# Fitting a helical minibinder to a Trm112 family protein

A surface that mixes oily side chains with charges and exposed backbone poses an awkward chemical problem: a binder has to cover the grease without stranding polar groups away from water. Here that surface belonged to a Trm112 family protein from Gammaproteobacteria, and the binder was an 83-residue helical miniprotein.

Target sequence: MGLFDFLLSDDARKDAVAVEIDLEAGVLERCDVCRAVFDRGHDDRLPAADALAHELFDRNDPRVALFRGDRDELLRRLRSAREPIPYNCICEDAG

Starting binder: SSKRARMLRVNAALSMYSALELMEEVSEKKAKKILKAQEFFYRSTREALEKNPSENAKYLKILDEMYREFLKEVERILERKSQ

Predicted starting complex, target first:
């Protein structure tokens, strides 16, 4: 997020925000080495992701400005952006 | 589909950015290890997009531009650690 934003479409940037919230809440994991994102099925963490999203909107955090106040869109993306994310980190499969 | 191609680029962008943040905080030895792993991830991502090269030509250019910028930042980081 940030440095490469100029290369991403609006949809990609919104998905990136959703993925970052899911990472902070523990819905998604990040490889300790290559830093790629993967999904181990932590659905029990979705309430925490929802709470974080609401908090960010409540305080007008710049990270959610792209959504123009549409909380429901972000909450949907917390779930839908996970679908194409792999179960395993690719670099772990190499080793 | 276009969603899969989008998420490949999103994951690449997020992983490269996170790798730079982590490299700043760790030893030069660890930073070089992270660089090698990121190179592997970049090649794997590029290979996935190449399966549909005419459809993904624009996205391959974007991915390569990301990686070029990533390597410039890595050079800057490693230079500081060697001082």
């Amino acid at each position: 997020m940030g440095l490469f934003d100029f290369l991403l479409s609006d949809d990609a940037r919104k998905d990136a925000v959703a993925v970052e919230i899911d990472l902070e809440a523990g819905v998604l994991e990040r490889c300790d080495v290559c830093r790629a994102v993967f999904d181990r099925g932590h659905d029990d963490r979705l309430p925490a992701a929802d709470a974080l999203a609401h908090e960010l909107f409540d305080r007008n955090d710049p990270r959610v400005a792209l959504f123009r106040g549409d909380r429901d869109e972000l909450l949907r993306r917390l779930r839908s952006a996970r679908e194409p994310i792999p179960y395993n980190c690719i670099c772990e499969d190499a080793g | 589909s276009s969603k899969r191609a989008r998420m490949l680029r999103v994951n690449a962008a997020l992983s490269m950015y996170s790798a730079l943040e982590l490299m700043e905080e760790v030893s030069e030895k660890k930073a070089k290890k992270i660089l090698k792993a990121q190179e592997f991830f970049y090649r794997s991502t590029r290979e996935a997009l190449e399966k549909n090269p005419s459809e993904n030509a624009k996205y391959l250019k974007i991915l390569d531009e990301m990686y070029r910028e990533f390597l410039k930042e890595v050079e800057r980081i490693l230079e500081r650690k060697s001082q």

Every structure below, like every gain, loss or tie, was a computational estimate rather than a measurement. Each mutant was built on the running best and compared with it.

## N11Q

The binder's N11, in helix 1, lay against the target's V37 and hydrogen-bonded to its backbone. N11Q was a predicted regression. Glutamine kept that bond, but bonds to the target's S80 and R30 disappeared, so the longer side chain may have nudged the helix.

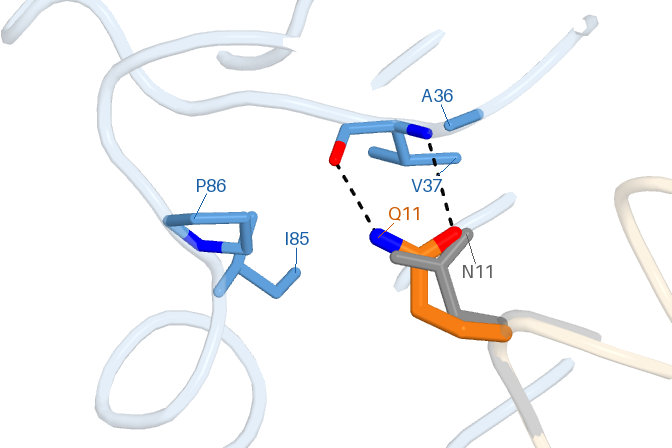
N11Q near the target's V37, with the old side chain gray, the new one orange and target residues blue. Dashes in these pictures mark polar contacts in a single prediction; only those that persist from model to model count as bonds in the text.

## L14M

Further along helix 1, L14 rested on the target's M1, A16, V19 and E20. With L14M, the computed outcome was a decline. Methionine reached the same residues but lost a backbone hydrogen bond to the target's R30; branched leucine probably fitted more snugly.

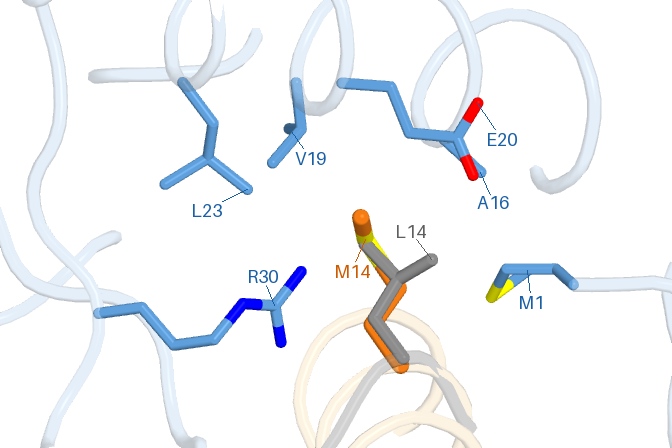
L14M among the target's A16, V19, E20 and R30.

## V10R

The binder's V10 sat against the target's A12 and A16. V10R was predicted to make a far poorer binder. No reliable complex emerged, plausibly because a long, charged side chain had no room against those alanines.

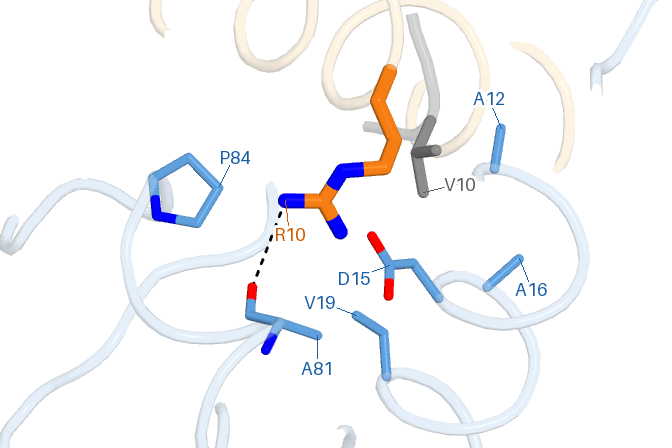
V10R near the target's A12, D15 and A16.

## M7W, F40W, F41L and E73L

The binder's M7 touched the target's D15, A81, P84 and I85. In helix 2, F40 met the target's I90, C91 and A94, and F41 its A36 and I90, while E73 in helix 3 grazed its L3. In silico, the four substitutions left affinity about the same. W7 shifted toward the target's P86, W40 lost its C91, and L41 kept the old partners. Gains and losses may have cancelled, and none was carried forward.

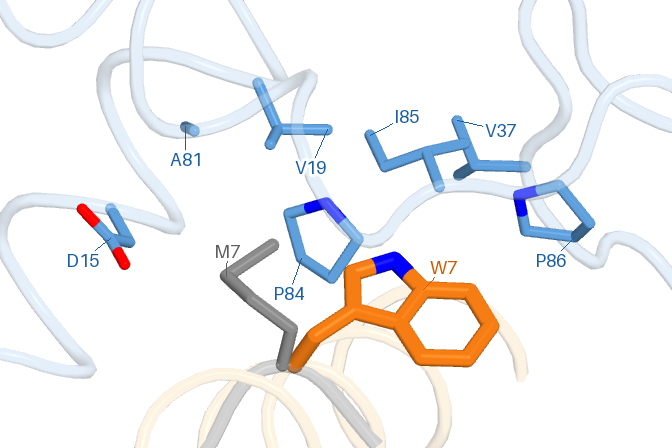
M7W beside the target's P84, I85 and P86.

## V10I

This substitution added one carbon to the valine facing the target's A12 and A16. V10I was a large predicted loss. Isoleucine also reached the target's D15, but the binder's L14 lost the target's A16, suggesting that even a little extra bulk propped the helix away.

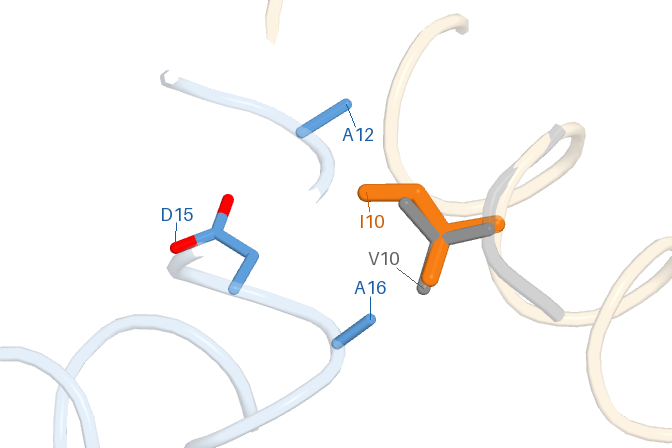
V10I against the target's A12, D15 and A16.

## S18E

The binder's S18 lay against the target's R30 and R35, hydrogen-bonding to the latter. S18E was a steep predicted regression. Despite the attractive pairing of charges, the model found no trustworthy arrangement; perhaps the space suited only a short side chain.

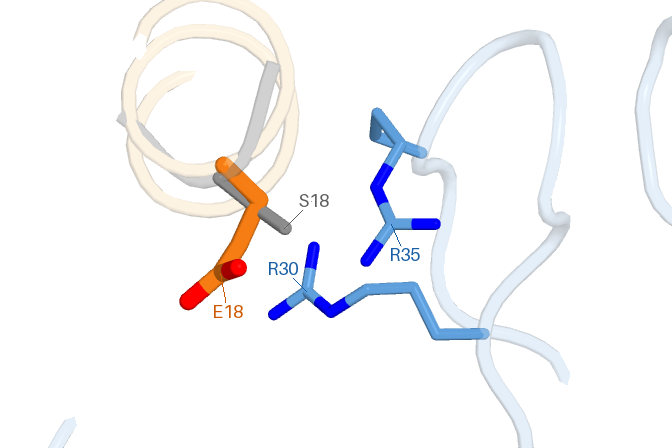
S18E beside the target's R30 and R35.

## S15Y, M16I, F40L and M66I

The binder's S15 touched the target's R35 and A36, M16 its F4, F40 its I90 region, and M66 its F4 and L7. Changing all four brought a sharp computed decline, with no dependable docking. Crowding by tyrosine was one possible cause, but no substitution was isolated.

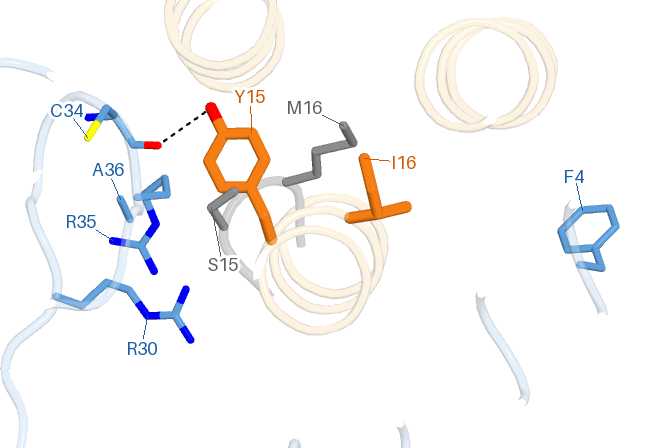
S15Y and M16I near the target's F4, R35 and A36.

## M7L

The binder's M7 stretched from the target's D15 to its I85. M7L was predicted to give a poorer binder. Leucine no longer reached I85, and the binder's K3 lost its hydrogen bond to the target's S80. Methionine's flexible reach probably mattered.

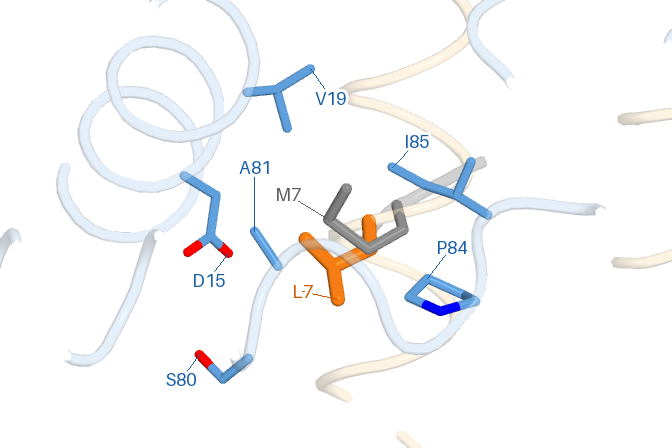
M7L among the target's D15, A81, P84 and I85.

## L14A

L14A shortened the leucine covering the target's A16, V19 and E20. In silico, affinity fell steeply. The complex could not be modelled with confidence, consistent with the removal of a hydrophobic anchor.

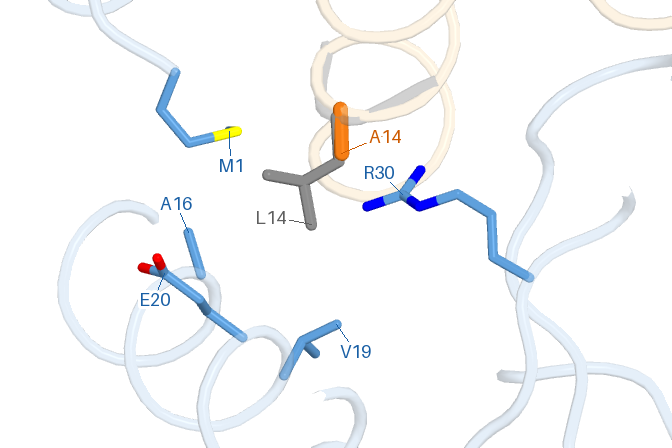
L14A facing the target's A16, V19 and E20.

## F40N

The binder's F40 leaned on the target's I90, C91 and A94. F40N was a large predicted gain and became the running best. Asparagine only brushed C91 and A94, so the contacts did not explain the improvement.

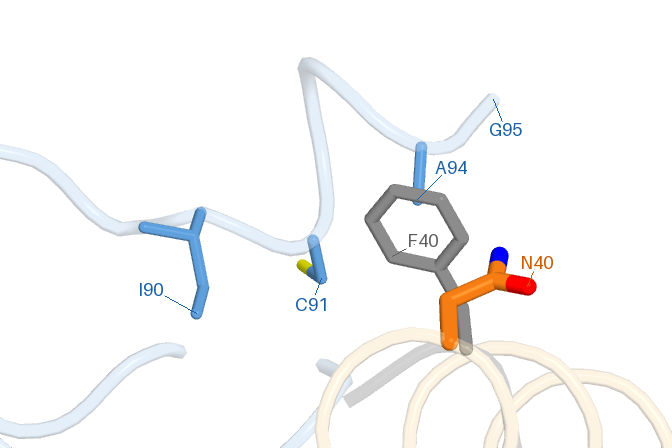
F40N near the target's I90, C91 and A94.

## A37L

In helix 2, A37 nestled against the target's V33, C34 and C91. A37L was a major computed regression. Leucine retained only V33, as though it were too large to settle against the cysteines.

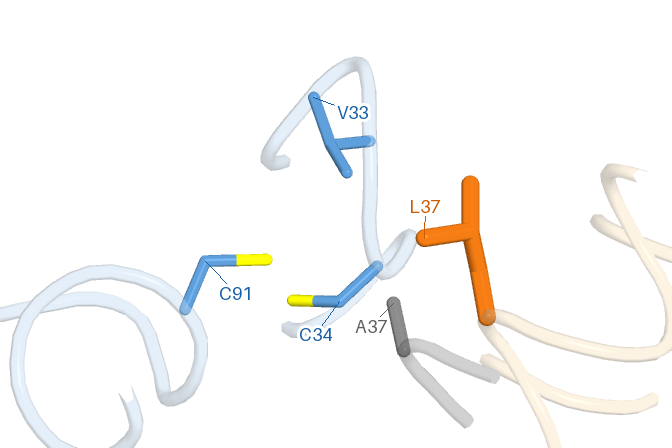
A37L beside the target's V33, C34 and C91.

## Y17E

The binder's Y17 touched L3 and F4 near the target's N-terminus. For Y17E, the predicted outcome was an improvement, and it joined the running best. Glutamate contacted the target's G2 and L3 and hydrogen-bonded to the L3 backbone. Carboxylates accept such bonds well, which may have outweighed repulsion from the target's nearby E20.

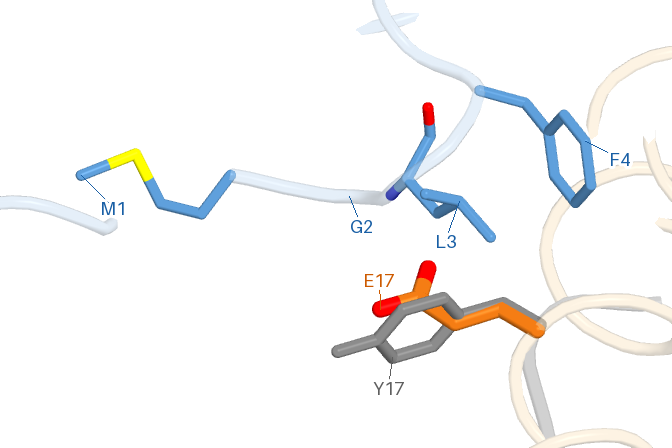
Y17E beside the target's G2, L3 and F4.

## R4L, V10S, A37G and I62V

The binder's R4 and I62 only skimmed the target's P84 and L7, respectively, while V10 and A37 sat against its A12 and C34 regions. The combination was predicted to make a much poorer binder. L4 and V62 gained contact, but S10 lost the target's D15 and A16 despite hydrogen-bonding to its A12, and G37 made little contact. Shrinking those two close-fitting residues may have been the cost.

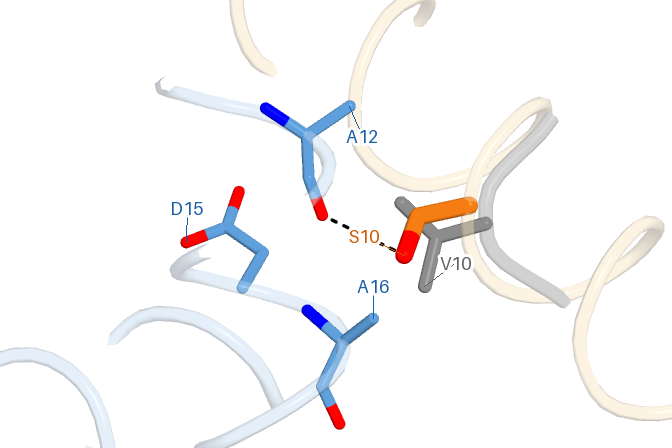
V10S against the target's A12, D15 and A16.

## I34V

The binder's I34, in helix 2, grazed the target's V33. In silico, I34V left affinity essentially unchanged, and it was set aside. Valine made the same faint contact, as might be expected at an interface edge.

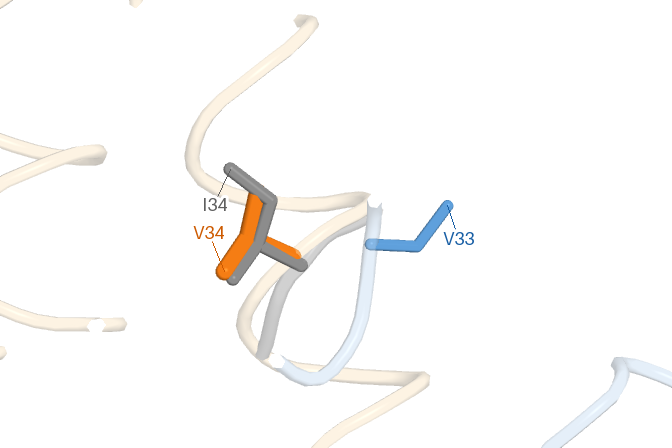
I34V near the target's V33.

## R9Q, I34V, E47K and E69M

The binder's R9, I34 and E69 lightly touched the target's L8, V33 and F4, respectively; E47 had no steady partner. The set was a predicted gain, and all four entered the running best. Q9 settled against the target's L8 and M69 against its F4 and F6, while V34 and K47 stayed peripheral. Methionine plausibly suited those rings better than glutamate had, though no single substitution could take the credit.

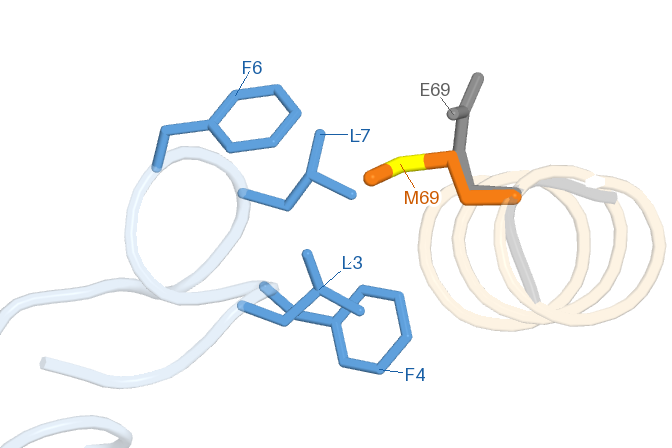
E69M near the target's L3, F4, F6 and L7.

## K3L, S18E, A19R and F41V

The binder's K3 hydrogen-bonded to the target's S80 backbone, S18 and A19 bordered its R35, and F41 covered its C34, A36 and I90. This mutant was a large predicted regression. E18 formed salt bridges with the target's R30 and R35, and R19 bonded to its C34 backbone. However, L3 lost the S80 bond, V41 lost steady contact, and the binder's N11 let go of the target's V37. The new polar contacts apparently could not compensate.

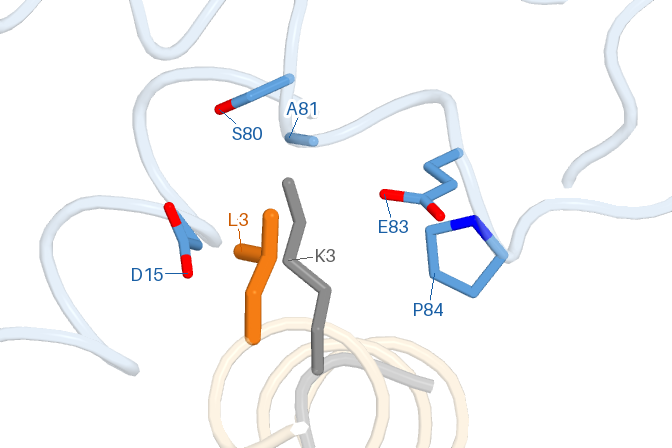
K3L near the target's S80, E83 and P84.

## N40Y

The binder's N40 was in faint contact with the target's C91. With N40Y, the computed outcome was no real change, so asparagine stayed. Tyrosine rested on the target's I90, which argued against a simple dislike of rings as the reason F40N had helped.

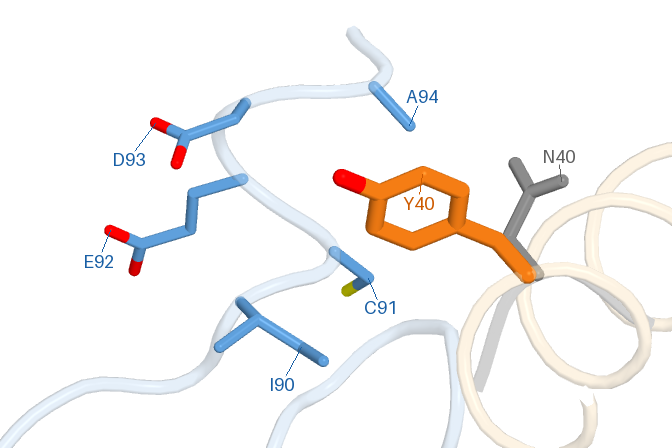
N40Y near the target's I90, C91 and A94.

## V10I, A37G, F41I and M69V

The binder's V10 met the target's A12, D15 and A16, A37 its V33 and C34, F41 its C34, A36 and I90, and M69 its F4 and F6. These substitutions were predicted to leave a far poorer binder. I10 kept its partners, G37 lost steady contact, I41 lost A36, and V69 traded F6 for the target's L3. V10I had been very costly alone and might have accounted for much of the drop.

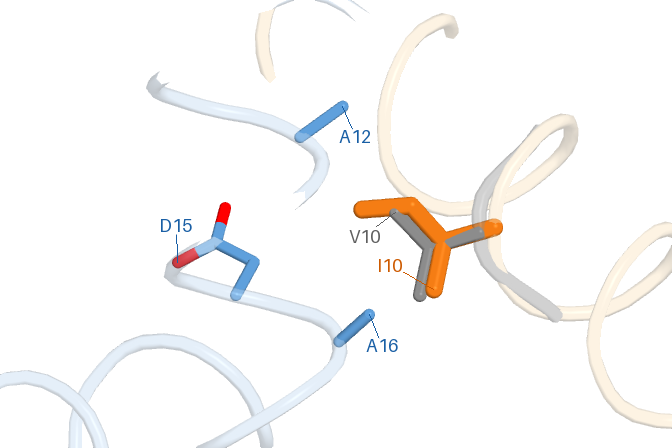
V10I facing the target's A12, D15 and A16.

## M7Y

The binder's M7 still bridged the target's D15, A81, P84 and I85. In silico, M7Y lowered affinity. Tyrosine kept only P84 and I85, and the binder's K3 lost its bond to the target's S80. A rigid ring may have followed this surface less well, although tryptophan had been tolerated alongside other substitutions.

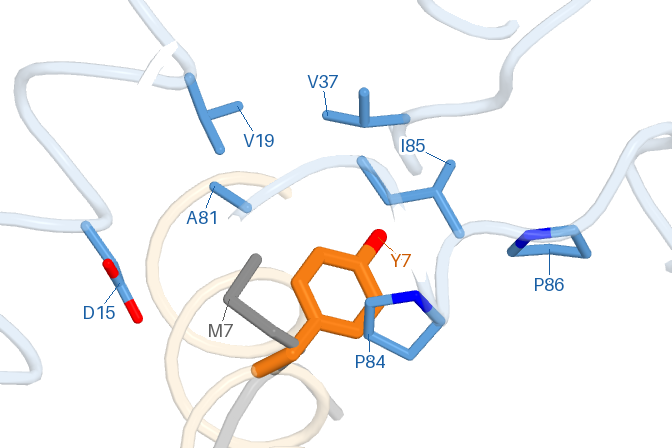
M7Y among the target's D15, A81, P84 and I85.

## The final design

The overall best carried R9Q, Y17E, I34V, F40N, E47K and E69M. It was predicted to bind far better than the starting design, with a confidently modelled interface.

Final binder: SSKRARMLQVNAALSMESALELMEEVSEKKAKKVLKAQENFYRSTRKALEKNPSENAKYLKILDEMYRMFLKEVERILERKSQ

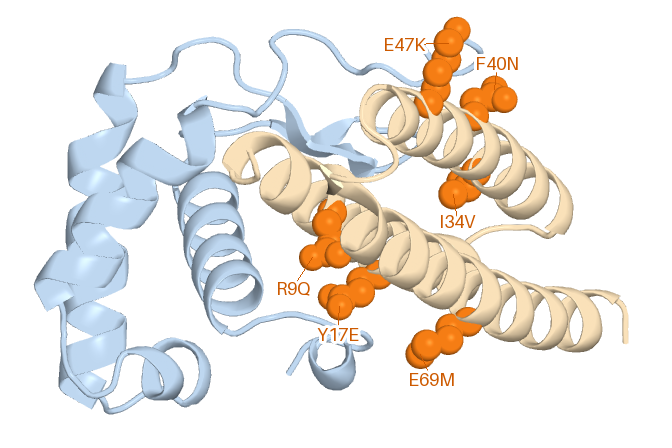
The final complex, with the target pale blue, the binder pale orange and the changed side chains as orange spheres.

## What this target wants

The predictions favored an interface carried by helix 1, with closely matched hydrophobic side chains: flexible methionine at binder position 7, valine at 10 and leucine at 14. Among its polar positions, they favored asparagine at 11 for the target's V37 backbone, glutamate at 17 for its N-terminal backbone, and small serine at 18 beside its arginines.

In helix 2, alanine suited position 37, and asparagine or tyrosine did better than phenylalanine at 40. Evidence for keeping K3, S15 and F41, and for adding M69 against the target's phenylalanines, came only from combined substitutions.

The predictions argued against extra bulk at binder positions 10 and 37, lengthening 11, trimming 14, and placing glutamate at 18 simply because the target offered positive charge nearby.